# Substitutions in a nanobody against a type II toxin-antitoxin system RelE/ParE family toxin

Target sequence: MAKITIKPQALSQFDEIVKSVIEFTGFETSGIRLQSDIFDKIEQIAFMPLSGRAREDGTRETFVRRYRIVYDYDRQADEVIILAIIHSSRLYPRL

Starting nanobody, numbered sequentially like the target: DVQLQESGGGLVQAGGSLRLSCAASGSSISSYSIGWWRQAPGKEREFVARIIDGSTTLLADSVKGRFTISIDSAENTLALQMNRLKPEDTAVYYCFAIRRRLYWGQGTQVTVSS

Computed backbone of the complex, before any changes:
């Protein structure tokens, strides 16, 4: 199981997504379910770091609901670095 | 690395109170996402409470009005005040933090008897 590091920017994006879903739906339960699904996906990446789609810049991406998780995998260190958590329609790093 | 240690679990009558603590070592907890999950026998982990942005709290509907989450920055501890406990609150309670890694504590048993 790989180590997981979450970059501060990705953690901020994650927190904003959870708060936005609560605000949009009016239900804290919707944000809690999304939070749980994202945590579960991050743990899945730790078990299978190469399961995400390889990107041209050497990073990887995978999806949970309508959100994209962009990460880097360092095979030597057996470490996953979560770079971004963003809506799947958004481009990384190109906006 | 952060290391998390829960304490304060035990056996309590229904309607009673407990205060769980999660002591963090290695770094300050105030700058990270930190909270509580629980797991009852034969069930999947269930979210309990989390502090977002160091100030915004998020509580599961099943514990709203009964549980309060807080940080003591001076002691570098996370607390969960649990009031009006029910048998349904019986579980192992886990502290979690996200910093360099996703960390779980070892858990503390809470048992609520009728």
């Amino acid at each position: 199981m790989a180590k997981i590091t979450i970059k501060p920017q990705a953690l901020s994006q994650f927190d904003e997504i959870v708060k936005s879903v609560i605000e949009f739906t009016g239900f804290e339960t919707s944000g809690i379910r999304l939070q749980s699904d994202i945590f579960d996906k991050i743990e899945q990446i730790a078990f299978m770091p190469l399961s995400g789609r390889a990107r041209e810049d050497g990073t990887r991406e995978t999806f949970v609901r309508r959100y994209r998780i962009v990460y880097d995998y360092d095979r030597q260190a057996d470490e996953v670095i979560i770079l971004a958590i963003i809506h799947s329609s958004r481009l990384y790093p190109r906006l | 690395d952060v290391q998390l240690q829960e304490s304060g679990g035990g056996l309590v009558q229904a309607g009673g109170s407990l205060r769980l603590s999660c002591a963090a070592s290695g770094s300050s907890i105030s700058s990270y996402s930190i909270g509580w999950w629980r797991q009852a026998p034969g069930k999947e982990r269930e979210f309990v409470a989390r502090i977002i942005d160091g100030s915004t709290t998020l509580l599961a509907d099943s514990v709203k009005g009964r549980f309060t989450i807080s940080i003591d920055s001076a002691e570098n501890t996370l607390a969960l005040q649990m009031n009006r406990l029910k048998p349904e609150d019986t579980a192992v309670y886990y502290c979690f933090a996200i910093r360099r890694r996703l960390y779980w504590g070892q858990g503390t048993q809470v048992t609520v008897s009728s």

The structures and the direction of each change in binding were predicted by computation, and neither was confirmed by measurement.

## Trial 1: Glutamine in place of Leu102

The binder was modified with glutamine in place of Leu102, in CDR3, and its predicted affinity fell. The leucine had packed against the target's Phe39, whereas the variant could not be placed with confidence. A polar amide was probably a poor partner for that aromatic ring. The starting design remained the current lead.

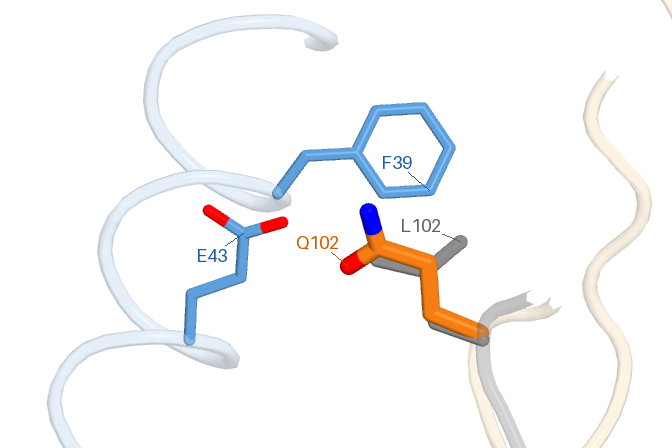
Glutamine (orange) in place of Leu102 (gray) near the target's Phe39 and Glu43 (blue), with the variant laid onto the earlier design's pose. Here and below, any dashes link polar atoms that lie close in one sampled model; the text goes by what most predictions agree on, which may be fewer bonds.

## Trial 2: Glycine in place of Arg100

With glycine in place of Arg100, in CDR3, the complex was predicted to be more stable. The arginine had only grazed the target's strand at Ile4, Thr5 and Ile6, but the glycine formed a backbone-to-backbone hydrogen bond with Ile6. Removing the side chain plausibly let the two main chains approach. Among other shifts, the binder's Arg101 gained a salt bridge with the target's Glu79. This variant became the current lead.

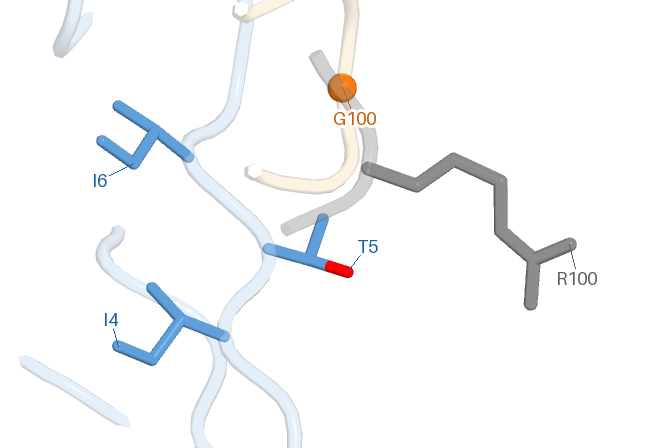
Glycine in place of Arg100, beside the target's Ile4, Thr5 and Ile6.

## Trial 3: Aspartate in place of Arg50 and valine in place of Arg101

Predicted binding with aspartate in place of Arg50 and valine in place of Arg101 was far worse than that of the current lead. Arg50, in CDR2, had made a salt bridge with the target's Asp15 and a hydrogen bond to its Gln35. Arg101, in CDR3, had contacted the target's Lys3 and Glu79. No reliable pose emerged. Aspartate might have repelled Asp15, but the two effects could not be separated, and both substitutions were dropped.

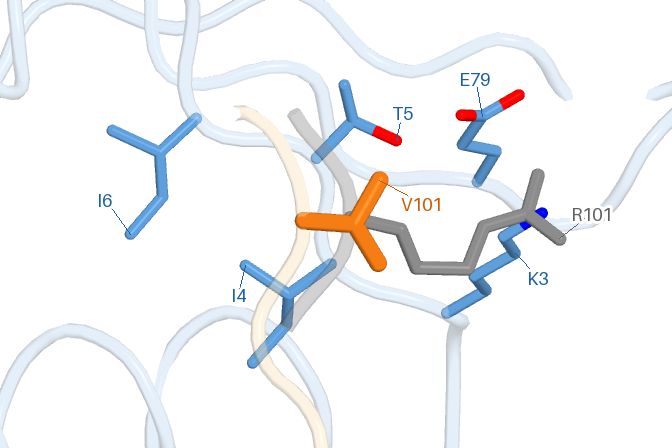
Valine in place of Arg101, with the target's Lys3, Ile4, Thr5, Ile6 and Glu79.

## Trial 4: Leucine in place of Ile52

The binder received leucine in place of Ile52, in CDR2, and its predicted affinity held about steady. Isoleucine had rested against the target's Asp15 and Lys19, and leucine kept only the Lys19 contact. The two equally sized aliphatic residues seemed roughly interchangeable here. The current lead kept isoleucine.

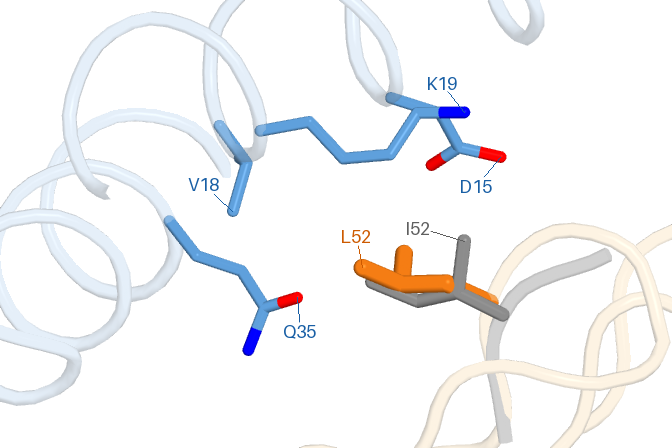
Leucine in place of Ile52, near the target's Asp15, Val18, Lys19 and Gln35.

## Trial 5: Tyrosine in place of Phe96

Once the binder acquired tyrosine in place of Phe96, in CDR3, the modelled complex was more stable. In the current lead, the phenylalanine had made only marginal contact with the target's Phe39, whereas tyrosine packed against it. The binder's Trp104 also reached Phe39, while its Ile98 lost that contact. The gain may have come from better aromatic packing, and tyrosine was carried forward.

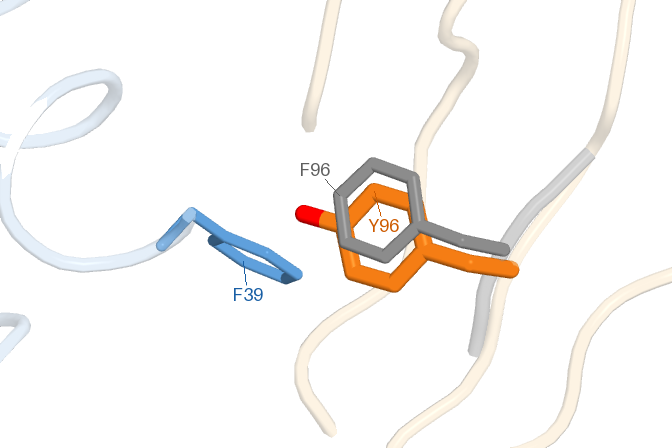
Tyrosine in place of Phe96, beside the target's Phe39.

## Trial 6: Proline in place of Leu59

Computed binding with proline in place of Leu59, in CDR2, was far worse than that of the current lead. The leucine had scarcely brushed the target's Glu28 and Ile32, yet the variant had no dependable pose. Such light contacts did not explain the loss. Proline restricts the backbone and lacks an amide hydrogen, so it may have distorted the binder itself. Leucine stayed.

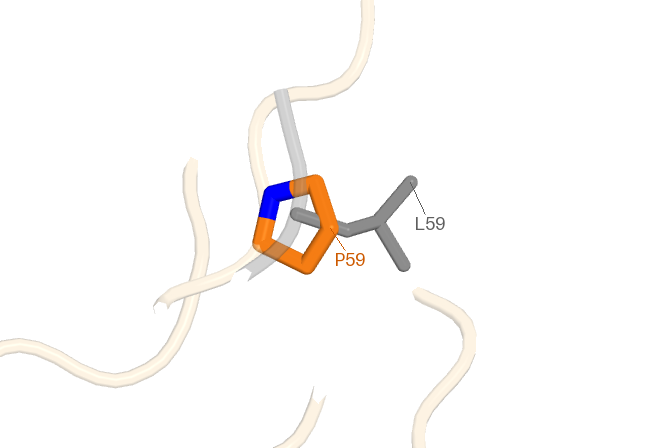
Proline in place of Leu59, with no target residue close enough to be drawn.

## Trial 7: Isoleucine in place of Leu59 and alanine in place of Gly100

The binder was given isoleucine in place of Leu59 and alanine in place of Gly100, and its predicted affinity fell sharply. Leu59 had been peripheral, while Gly100 had hydrogen-bonded to the backbone of the target's Ile6. The variant's position was uncertain. A methyl group might have crowded that backbone pairing, or position 59 might have needed leucine specifically. Neither substitution was tested alone, and neither was kept.

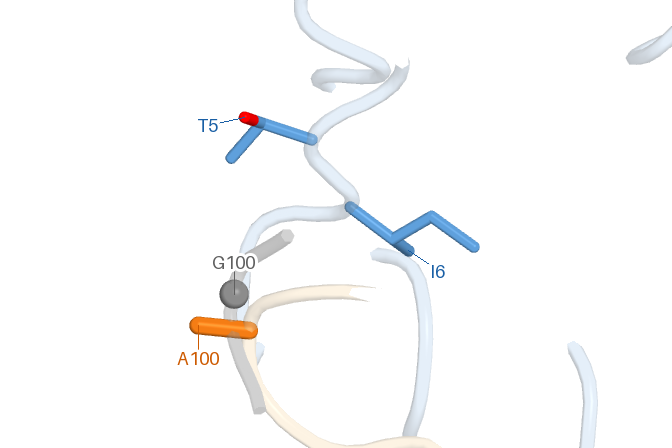
Alanine in place of Gly100, beside the target's Thr5 and Ile6.

## Trial 8: Tyrosine in place of Ile52

With tyrosine in place of Ile52, the complex was expected to be less stable. Both residues packed against the target's Asp15 and Lys19. Elsewhere, the target's Phe39 regained the binder's Ile98 but lost its Trp104. The local contacts offered no clear explanation, although the ring may have been too bulky for this helix surface. The current lead stood.

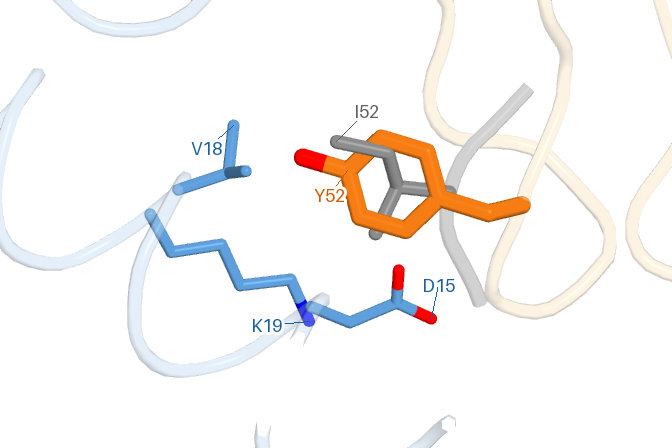
Tyrosine in place of Ile52, near the target's Asp15, Val18 and Lys19.

## Trial 9: Leucine in place of Ile52 and proline in place of Arg101

Predicted binding with leucine in place of Ile52 and proline in place of Arg101 was better than that of the current lead. Leucine preserved the packing on the target's Asp15 and Lys19. Arginine had lain against the target's Lys3, whereas proline only skimmed its Ile4 and Thr5. The binder's Asp53 was also no longer close to the like-charged Asp15 of the target.

Leucine alone had been neutral in an earlier design, which hinted that proline helped, perhaps by stiffening CDR3. Proline was never tested alone, however. Both substitutions were carried forward.

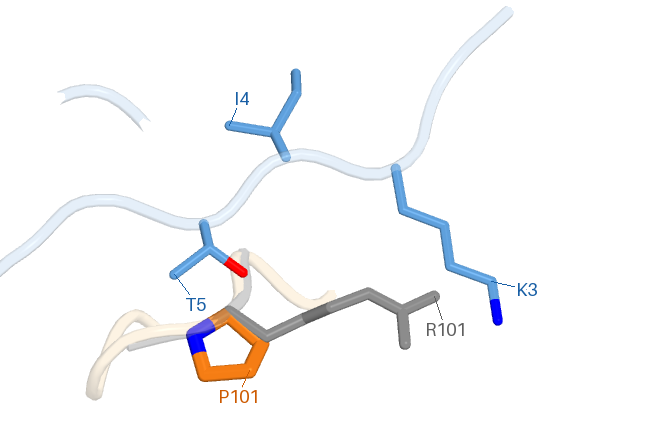
Proline in place of Arg101, near the target's Lys3, Ile4 and Thr5.

## Trial 10: Asparagine in place of Asp53

The binder was altered with asparagine in place of Asp53, in CDR2, and its computed affinity fell. Aspartate had formed a salt bridge with the target's Lys19, which asparagine hardly reached. Because the two side chains are similar in size, the lost charge was the likely cause. Aspartate was retained.

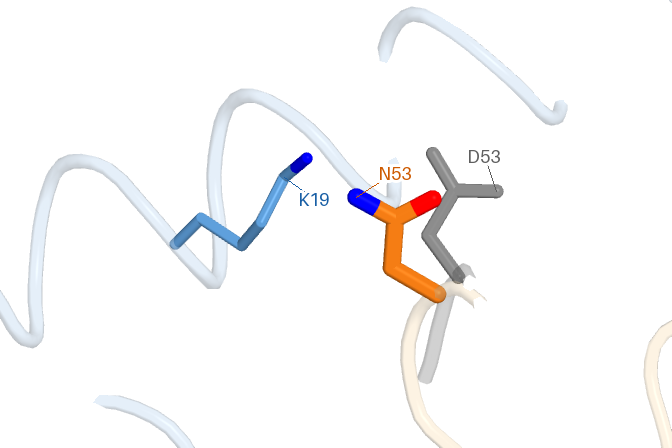
Asparagine in place of Asp53, beside the target's Lys19.

## Trial 11: Glutamine in place of Leu102

When the current lead acquired glutamine in place of Leu102, the complex was predicted to be far less stable. By now the leucine both packed against the target's Ile4 and hydrogen-bonded to its backbone. The variant gave no trustworthy pose. Glutamine has the same backbone groups, so the nonpolar side chain was probably what helped hold this segment in position. The substitution was discarded.

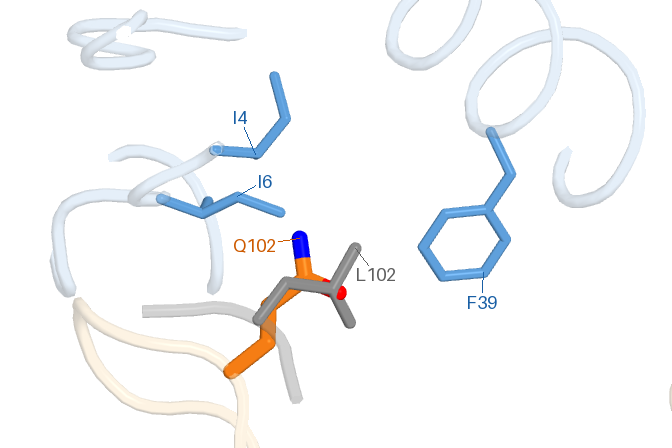
Glutamine in place of Leu102, near the target's Ile4, Ile6 and Phe39.

## Trial 12: Tyrosine in place of Leu52

Modelled binding with tyrosine in place of Leu52 was worse than that of the current lead. Contacts with the target's Asp15 and Lys19 persisted and so did not account for the decline. Together with trial 8, this suggested a preference for a smaller aliphatic side chain. Leucine remained.

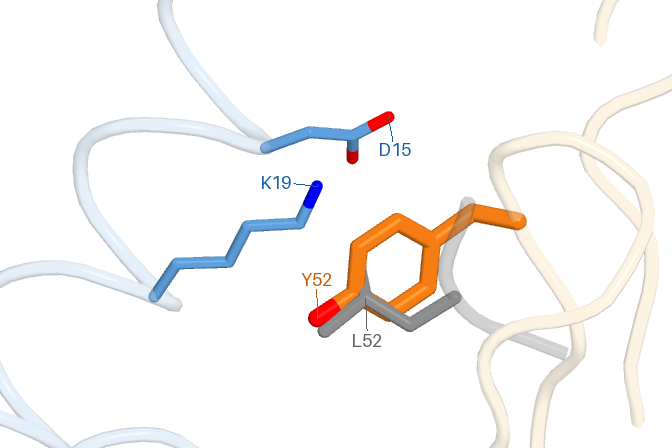
Tyrosine in place of Leu52, beside the target's Asp15 and Lys19.

## Trial 13: Phenylalanine in place of Leu58

The binder received phenylalanine in place of Leu58, in CDR2, and its predicted affinity dropped steeply. Leucine had nestled against the target's Glu28 and Ile32, while the variant could not be confidently positioned. Both side chains are hydrophobic, so the ring's size or shape was the probable difficulty. The current lead was unchanged.

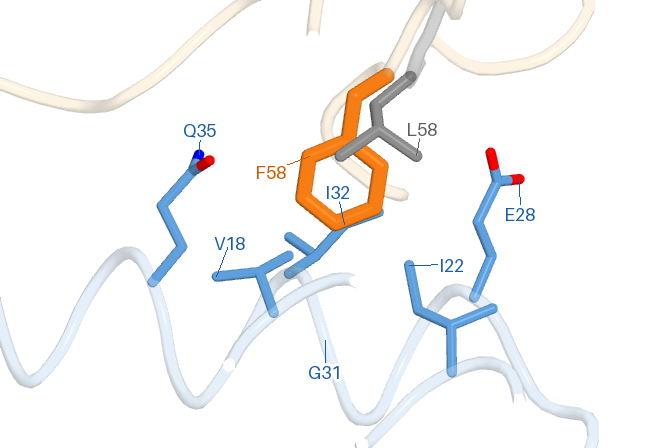
Phenylalanine in place of Leu58, near the target's Val18, Ile22, Glu28, Gly31, Ile32 and Gln35.

## Trial 14: Threonine in place of Ser28

With threonine in place of Ser28, in CDR1, the computed complex was more stable. Neither residue touched the target consistently, so contacts did not explain the gain. An indirect effect on the loop's shape was possible. This variant became the current lead.

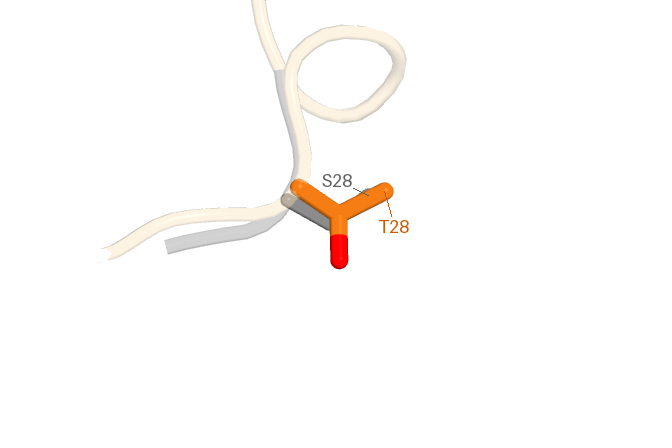
Threonine in place of Ser28, with no target residue close enough to be drawn.

## Trial 15: Glutamate in place of Tyr96

Predicted binding with glutamate in place of Tyr96 was far worse than that of the current lead. Glutamate still lay against the target's Phe39, but a carboxylate on a nonpolar surface probably lost favorable contact with water and gained little in return. The binder's Leu52 also lost contact with the target's Asp15, which the binder's like-charged Asp53 again approached. Tyrosine was kept.

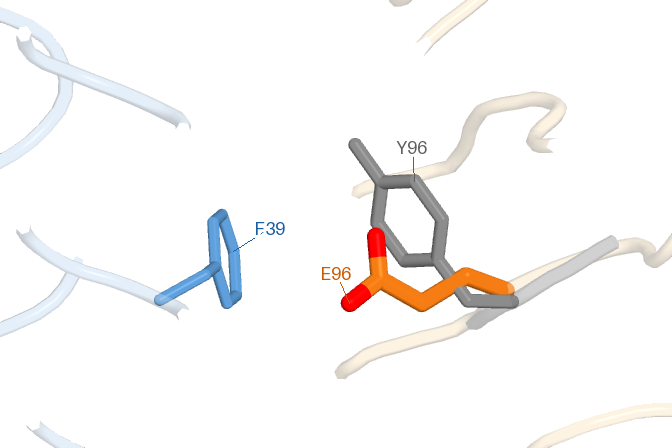
Glutamate in place of Tyr96, beside the target's Phe39.

## Trial 16: Glutamine in place of Leu102

The binder was again modified with glutamine in place of Leu102, and its predicted affinity fell greatly. The leucine now packed against both Ile4 and Phe39 of the target while keeping its backbone hydrogen bond with Ile4. The variant had no credible pose, consistent with a need for nonpolar packing here. The current lead stood.

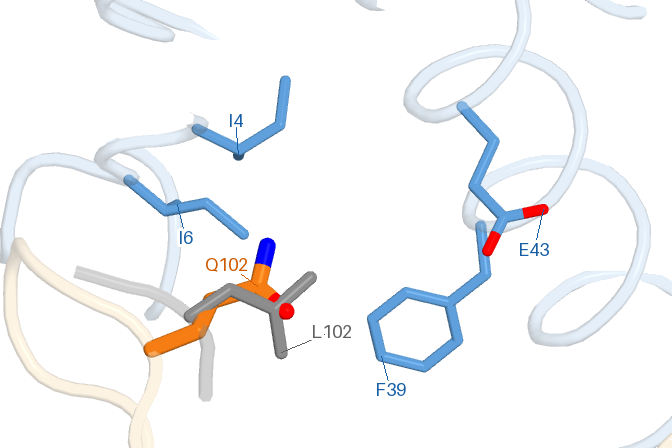
Glutamine in place of Leu102, near the target's Ile4, Ile6, Phe39 and Glu43.

## The resulting design

The best design overall came from trial 14 and carried Thr28, Leu52, Tyr96, Gly100 and Pro101. It was predicted to bind far better than the starting nanobody, with a confidently modelled interface.

Final sequence: DVQLQESGGGLVQAGGSLRLSCAASGSTISSYSIGWWRQAPGKEREFVARILDGSTTLLADSVKGRFTISIDSAENTLALQMNRLKPEDTAVYYCYAIRGPLYWGQGTQVTVSS

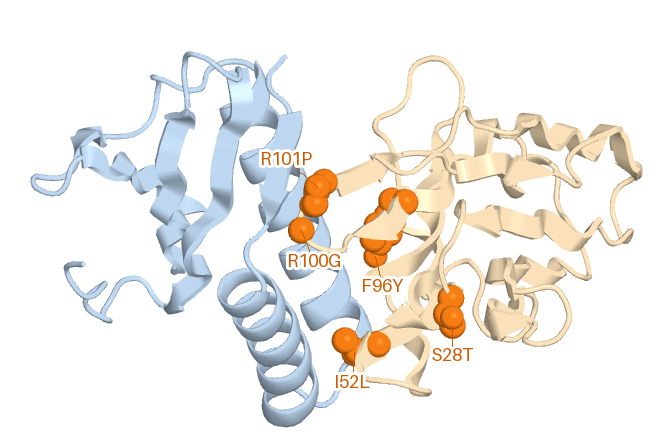
The whole final complex, with the target pale blue, the binder pale orange and the side chains that differ from the start as orange spheres.

## What the predictions favored against this target

The predictions favored hydrophobic cover for the target's Phe39, supplied by the binder's Trp37, Tyr96, Leu102 and Trp104. Along the target's strand, they favored backbone hydrogen bonds from the binder's Gly100 to Ile6 and from its Leu102 to Ile4, with Pro101 accommodated between them.

Against the target's helices, they favored medium aliphatic residues at binder positions 52 and 58, and a negative charge at 53 facing the target's Lys19. The final model also paired the binder's Arg50 with the target's Asp15, Arg45 with Asp40 and Glu43, and Lys64 with Glu28, although none of these pairs was tested in isolation. Threonine was preferred at binder position 28 for reasons that remained unclear.

The binder substitutions to avoid, according to the predictions, were glutamine at 102, glutamate at 96, aromatic rings at 52 or 58, proline at 59 and loss of the charge at 53.